The starting design is a 67-residue minibinder with three helices, set against ribonuclease H from Eubacteriales.

Target sequence: MAKKYYAVRTGRNPGIYRTWDQCKKQVMGYPAAQYKGFATEEEAQAFMNGGETRTAGDQAGNKGTKLSADFEPDMSRVPEGAALAFVDGSYDISTHRYGCGAVILTKEGQHTISKAFESNEESSLRNVAGEIMGAVSAIEWAIENNLKSLTIYHDYMGVGMWGRGEWKTNLDMTRWYKEFVEDARSSIEINFVKVPAHSGVKYNEMADQLAGKALGIK

Starting binder: QSPKFIILLEMLDYLREEGPNFSREEFEEVVEEFRRDGDEWLRNGDITPEEAEEFERMLEEIERENQ

A model of the two together, with the target as the first chain:
């Protein structure tokens, strides 16, 4: 759900604001600021009065990507034994579970992955954990199906950067992920392609839906 | 430290190390993407306002150094 109200309980000027930019001005650089976004004014007011309410923004990592909805891979140019995978992740704040989605395309057809993961230490990365597990799941599938190469289309830059070893890995999950991809390269060629912001690639949207469906929030 | 702030620090390390190798246009695009990530994570409560302010300060420092 889109957030329409931002409550600042503690900040420069406590109150309810209608835009994130207005709220941000009240909390940036303010020690121990307390704020939260809500879909309704009633929820925001309850927060101001010391109540807790569920926030819609914490459930989905989906963004309004500006679209090139007409991107379509030319499957006739995909080699035998190769796959393309579009991956995405999701997070459910109420259960602290994360989910992954993947759409895998081969010359033989389309395969989809939709998995939910129970709350664990990686839940702190929210949808980033989900997108990592989408990449991992696609790699596992491709190896299990004896593919020779896999190209992973991902939304968050870190998925490719950690997977190629170009970013430091100071967190347990990102370190594990880098090592997983390194190990997997003994079995399969792996390439990463960042999906441009605002592209709206159809298969990326499908992967997003699969990740949310795994958690029951889509 | 928030887990996503640790990621922001990794992003800054990358930008410091590889930024001099980018064209001006590439550098500006990466910086803008990093700013958007930081703003989104602040909005969602993934990082604290203190962490977001520190990230912006370091990013501005890197921008000055890469002129």
């Amino acid at each position: 759900m889109a957030k329409k109200y931002y409550a600042v309980r503690t900040g420069r000027n406590p109150g309810i604001y209608r835009t994130w930019d207005q709220c941000k001005k009240q909390v940036m650089g303010y020690p121990a600021a307390q704020y939260k976004g809500f879909a309704t004014e009633e929820e925001a007011q309850a927060f101001m009065n010391g109540g807790e309410t569920r926030t819609a923004g914490d459930q989905a990592g989906n963004k309004g990507t500006k679209l090139s909805a007409d991107f379509e891979p030319d499957m006739s140019r995909v080699p035998e034994g190769a796959a393309l995978a579009f991956v995405d992740g999701s997070y459910d704040i109420s259960t602290h579970r994360y989910g992954c989605g993947a759409v895998i395309l081969t010359k033989e057809g389309q395969h989809t992955i939709s998995k939910a993961f129970e709350s664990n230490e990686e839940s702190s990365l929210r949808n980033v954990a989900g997108e990592i597990m989408g990449a991992v799941s696609a790699i596992e599938w491709a190896i299990e199906n004896n593919l020779k190469s896999l190209t992973i289309y991902h939304d968050y830059m870190g998925v490719g950067m950690w997977g190629r070893g170009e970013w430091k890995t100071n967190l347990d999950m990102t370190r594990w992920y880098k090592e997983f991809v390194e190990d997997a390269r003994s079995s399969i060629e792996i390439n990463f392609v960042k999906v441009p912001a605002h592209s709206g690639v159809k298969y990326n949207e499908m992967a997003d839906q699969l990740a949310g469906k795994a958690l029951g929030i889509k | 430290q928030s887990p996503k702030f640790i990621i922001l620090l990794e992003m800054l390390d990358y930008l410091r190390e590889e930024g001099p190798n980018f064209s001006r246009e590439e550098f500006e695009e990466v910086v803008e993407e990093f700013r958007r990530d930081g703003d989104e994570w602040l909005r969602n409560g993934d990082i604290t306002p203190e962490e977001a302010e520190e990230f912006e300060r370091m990013l501005e420092e890197i921008e000055r150094e890469n002129q």

The binder's first helix lies along the target's L125, W162, W167 and L171. Its second reaches from the target's M157 and K194 to W20 and K24, and its third rests near the target's V27 and M28. All structures and outcomes here are computed predictions rather than measurements, and real binding may differ.

## Variant 1

Problem: What follows from Y14H in the binder's first helix, together with R43K in its second?

Solution: Predicted affinity decreases sharply. In the baseline, Y14 lies against the target's M161 and W167, and R43 against its W20. The variant cannot be placed reliably, and neither substitution can be blamed alone.

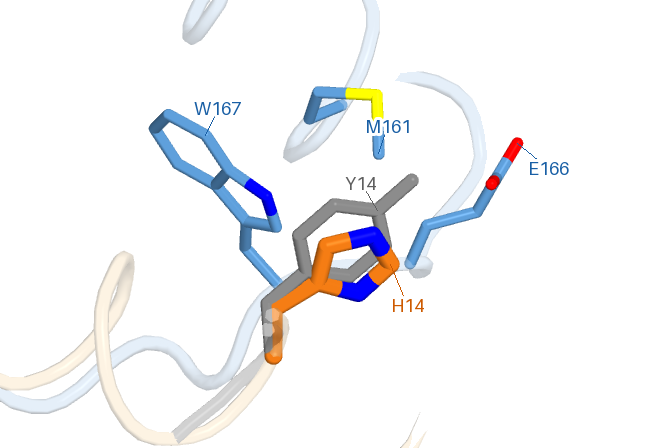
Y14H, overlaid on the earlier pose, with the old side chain gray, the new one orange and target residues M161, E166 and W167 blue. The close-ups each come from a single predicted structure, whose polar contacts are dashed; the text counts only contacts that most of the models share.

## Variant 2

Problem: How does the binder fare with D37M in helix 2 and E53D in helix 3?

Solution: It is far inferior by the score, with no dependable pose. D37 only grazes the target's Y156, and E53 its M28 and G29, so the old contacts do not explain the drop.

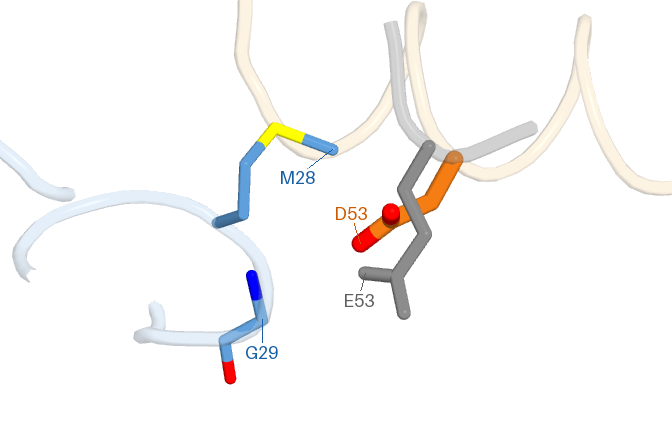
E53D beside target residues M28 and G29.

## Variant 3

Problem: What does K4F do near the start of helix 1?

Solution: The modelled interface improves, and this becomes the baseline. Both side chains meet the target's L125 and V128, but a phenyl ring probably suits these hydrophobic neighbours better than a charged lysine does.

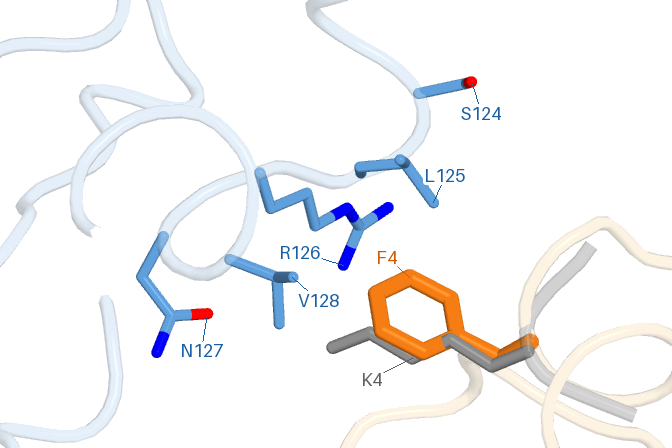
K4F with the target stretch from S124 to V128.

## Variant 4

Problem: Y14F removes a hydroxyl from helix 1. What is the effect?

Solution: Predicted affinity holds steady, so Y14 stays. Phenylalanine covers the target's M161 and W167 as tyrosine does, suggesting that the ring matters more than its hydroxyl.

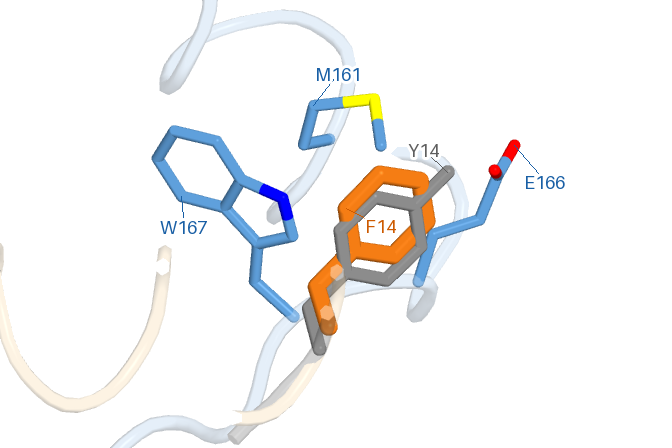
Y14F near the target's M161, E166 and W167.

## Variant 5

Problem: F5Y adds a hydroxyl elsewhere on that helix. How does it compare?

Solution: The variant is level by the score and is set aside. Neither ring makes lasting contact with the target, which likely explains the indifference.

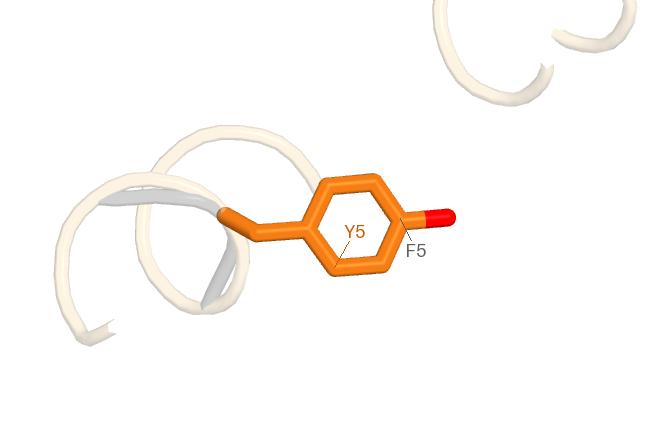
F5Y, with the old binder overlaid on the new pose and no target residue near enough to draw.

## Variant 6

Problem: What happens when D13E in helix 1 and D46E in a loop lengthen two acidic side chains?

Solution: The modelled interface is essentially unchanged, and both aspartates remain. Binder position 13 keeps its salt bridge to the target's K168, and 46 to its R126. Both charge pairs appear to tolerate the extra methylene.

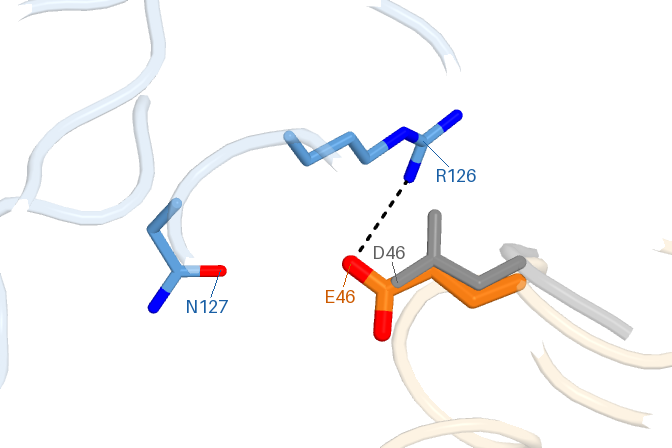
D46E beside target residues R126 and N127.

## Variant 7

Problem: What comes of pairing F22M in a binder loop with D37Y in helix 2?

Solution: The pair is predicted to improve binding, and both are carried forward. Where D37 only brushes the target's Y156, Y37 settles against Y156 and M157 and hydrogen-bonds to the M157 backbone. Elsewhere, the binder's P3 and R43 gain contact with the target's L125 and Y6 respectively, while F4 leaves the target's V128. Binder position 22 has no stable contact either way, so Y37 is the likelier cause, though this variant cannot separate them.

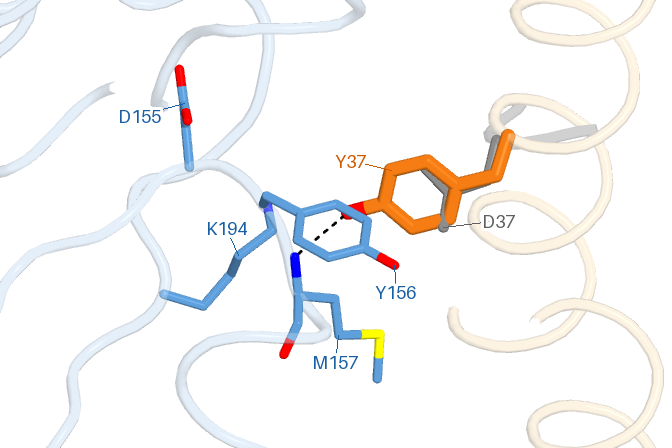
D37Y among the target's D155, Y156, M157 and K194.

## Variant 8

Problem: How does E50V, which removes a charge from helix 3, affect the design?

Solution: Predicted affinity hardly moves, and E50 is retained. Valine exchanges a hydrogen bond to the target's A32 backbone for contact with its P31. This trade and several shifts elsewhere seem to cancel.

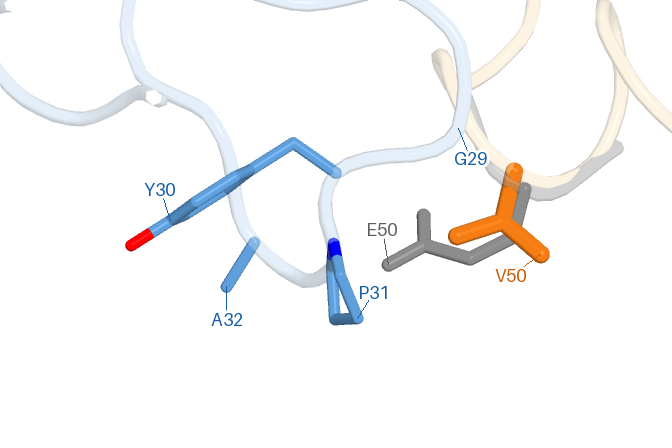
E50V along the target loop from G29 to A32.

## Variant 9

Problem: What does M11Y do in the middle of helix 1?

Solution: It is predicted to impair binding severely and is discarded. M11 rests on the target's W167, whereas the variant has no reliable placement. A rigid, bulky ring may not fit where flexible methionine does.

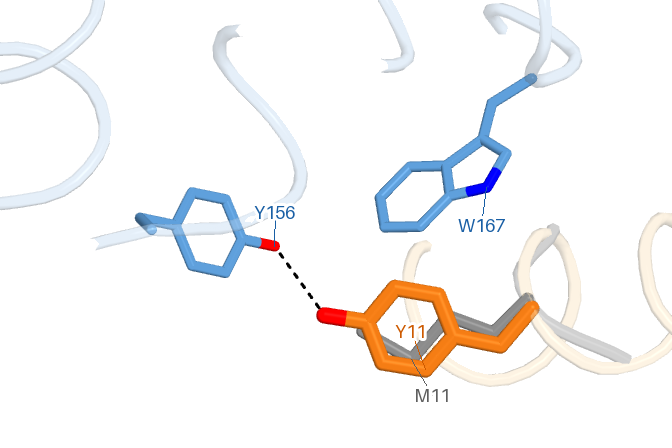
M11Y beside the target's Y156 and W167.

## Variant 10

Problem: E33K reverses a charge on helix 2. What follows?

Solution: The modelled interface deteriorates, so E33 stays. Glutamate forms a salt bridge with the target's K194 and touches its M157, while lysine holds neither contact. Repulsion between the two lysines plausibly adds to the loss.

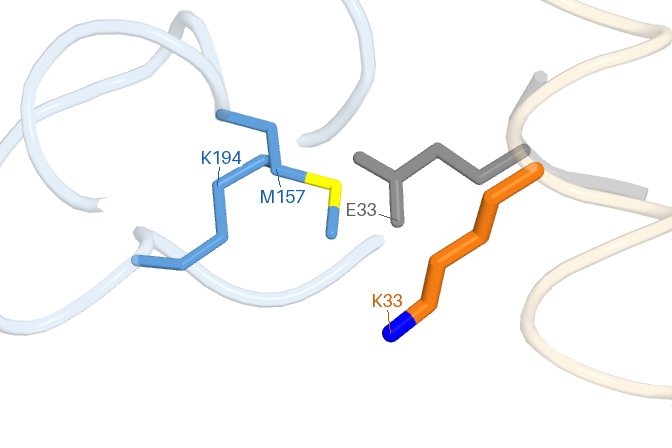
E33K with target residues M157 and K194.

## Variant 11

Problem: Where does R36H, also on helix 2, leave the design?

Solution: It roughly ties the baseline by the score and is not adopted. Arginine only skims the target's A197 and histidine finds no regular partner, so little seems to be at stake.

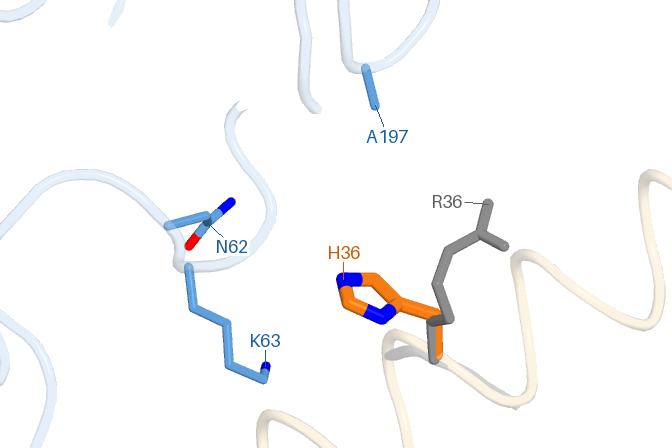
R36H near the target's N62, K63 and A197.

## Variant 12

Problem: What is the effect of Y37F, which removes a hydroxyl from helix 2?

Solution: Predicted affinity decreases steeply, and Y37 is kept. Phenylalanine still meets the target's Y156, but loses both the packing against its M157 and the hydrogen bond to that backbone. The binder's P49 also loses the target's Y35. Unlike at binder position 14, the hydroxyl here appears to anchor the ring.

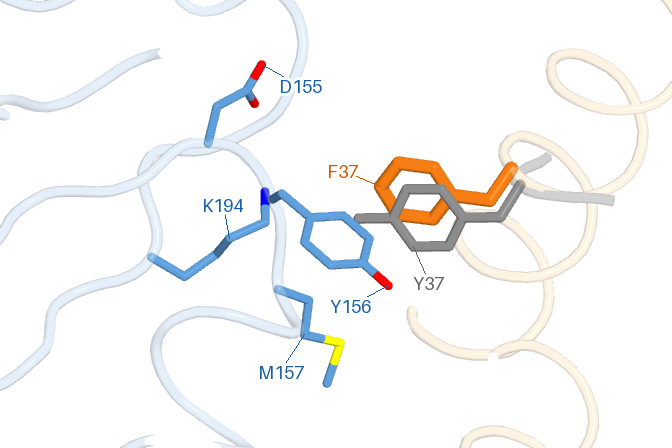
Y37F among target residues D155, Y156, M157 and K194.

## Variant 13

Problem: How does helix 1 respond to Y14R?

Solution: The variant is far inferior by the score and yields no trustworthy pose. The retained tyrosine lies on the target's M161 and W167, a nonpolar surface that probably suits an aromatic ring better than charged arginine.

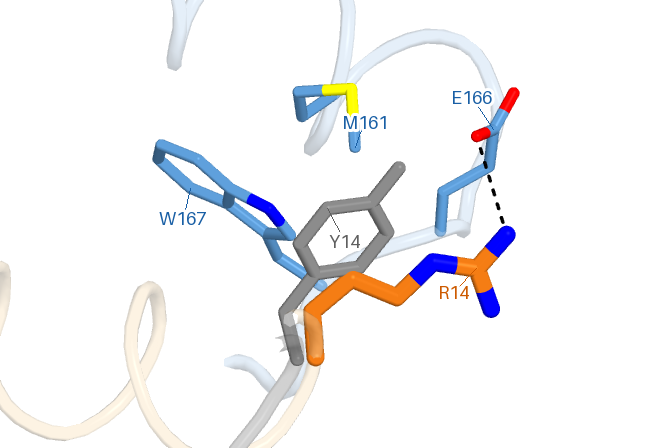
Y14R beside the target's M161, E166 and W167.

## Variant 14

Problem: M11Q puts an amide on helix 1. How does it fare?

Solution: Predicted affinity increases, giving a new baseline. Glutamine preserves methionine's contact with the target's W167 and adds a hydrogen bond to its Y156. Similar in length and flexibility, it seems to fill the same space while offering a polar partner, outweighing a few contacts lost elsewhere.

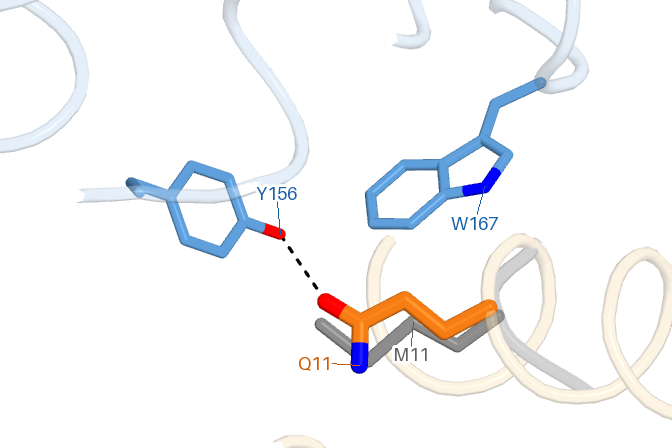
M11Q with target residues Y156 and W167.

## Variant 15

Problem: What does L42F do near the end of helix 2?

Solution: The modelled interface is about as good as before, so L42 remains. Phenylalanine keeps leucine's contacts with the target's W20, K24 and M28 and adds packing against its V27 and Y35. The binder's P49 loses those same two partners, which may offset the gain.

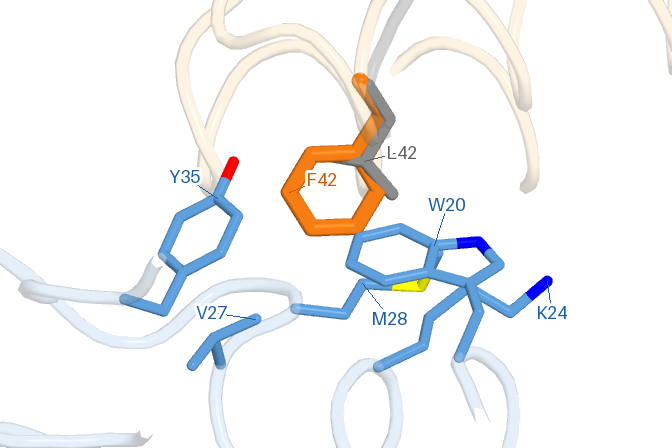
L42F among the target's W20, K24, V27, M28 and Y35.

## Variant 16

Problem: What results from combining F4Y and Q11I on helix 1?

Solution: Together they are predicted to impair binding greatly, and neither is kept. Y4 gains a hydrogen bond to the target's L125 backbone but loses contact with its R126. I11 still touches the target's W167 but cannot hydrogen-bond to its Y156. That loss, or isoleucine's branched shape, may contribute, but neither substitution is tested alone.

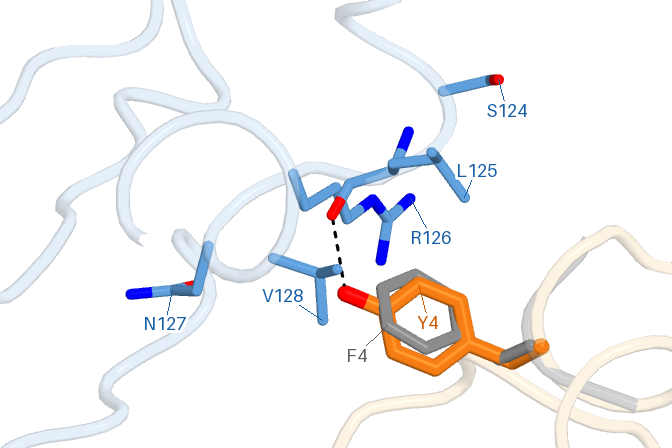
F4Y with the target stretch from S124 to V128.

## Variant 17

Problem: How does E10V on helix 1 compare with the baseline?

Solution: Predicted affinity is much the same, and E10 stays. Valine gives up hydrogen bonds to the target's W162 and N170, yet still lies against its K168 and N170 and also reaches its W167. Nonpolar contact may compensate for the missing bonds.

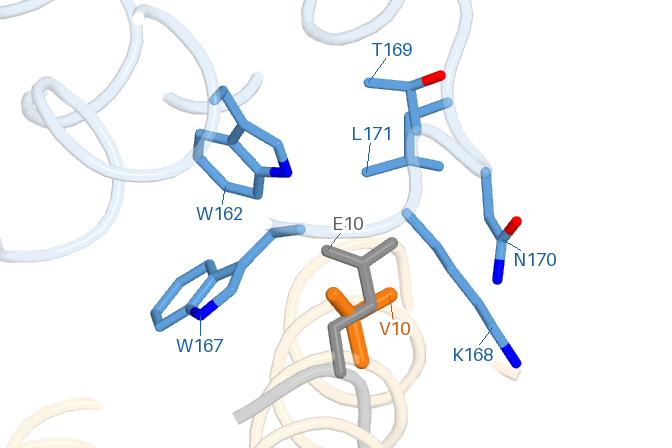
E10V near target residues W162, W167, K168 and N170.

## Variant 18

Problem: What happens when Y14W enlarges a ring on helix 1?

Solution: The variant is comparable by the score, leaving the baseline in place. Tryptophan keeps the target's M161 and W167 and extends to its M157 and E166, but the wider coverage brings no evident advantage.

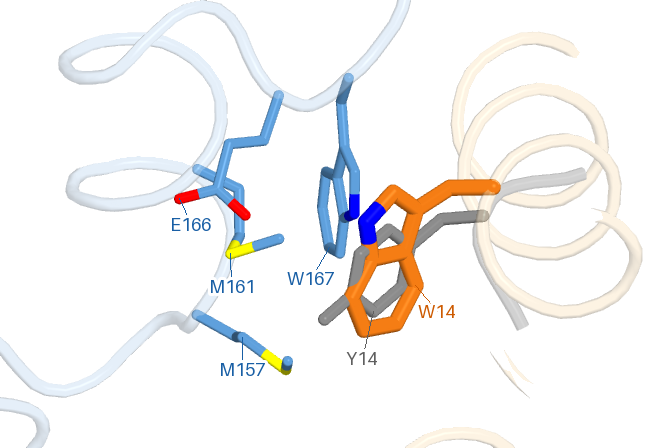
Y14W among the target's M157, M161, E166 and W167.

## What the predictions favor

The best design is variant 14, which carries K4F, M11Q, F22M and D37Y. It is far superior to the start by the score, and its interface is modelled with confidence.

Final binder: QSPFFIILLEQLDYLREEGPNMSREEFEEVVEEFRRYGDEWLRNGDITPEEAEEFERMLEEIERENQ

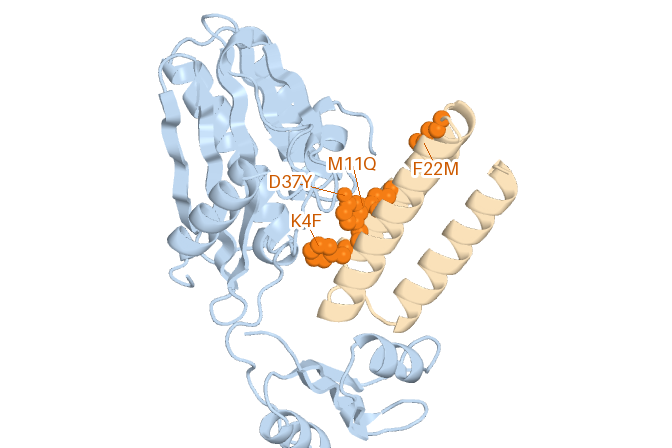
The final complex, with the target pale blue, the binder pale orange and side chains that differ from the start as orange spheres.

On the binder's first helix, the predictions favor phenylalanine at position 4 against the target's L125 and V128, and a slender hydrogen-bonding glutamine at 11 beside the target's Y156 and W167. Position 14 suits a large, uncharged aromatic, with tyrosine, phenylalanine and tryptophan about equal. On the second helix, they favor tyrosine at 37, bonded to the target's M157 backbone, and an acid at 33 facing the target's K194.

Binder positions 13 and 46 accept either acid, and 5, 10, 36, 42 and 50 tolerate the substitutions tried, so extra contacts alone do not ensure higher predicted affinity. The predictions argue against tyrosine at 11, arginine at 14, lysine at 33 and removal of the hydroxyl at 37.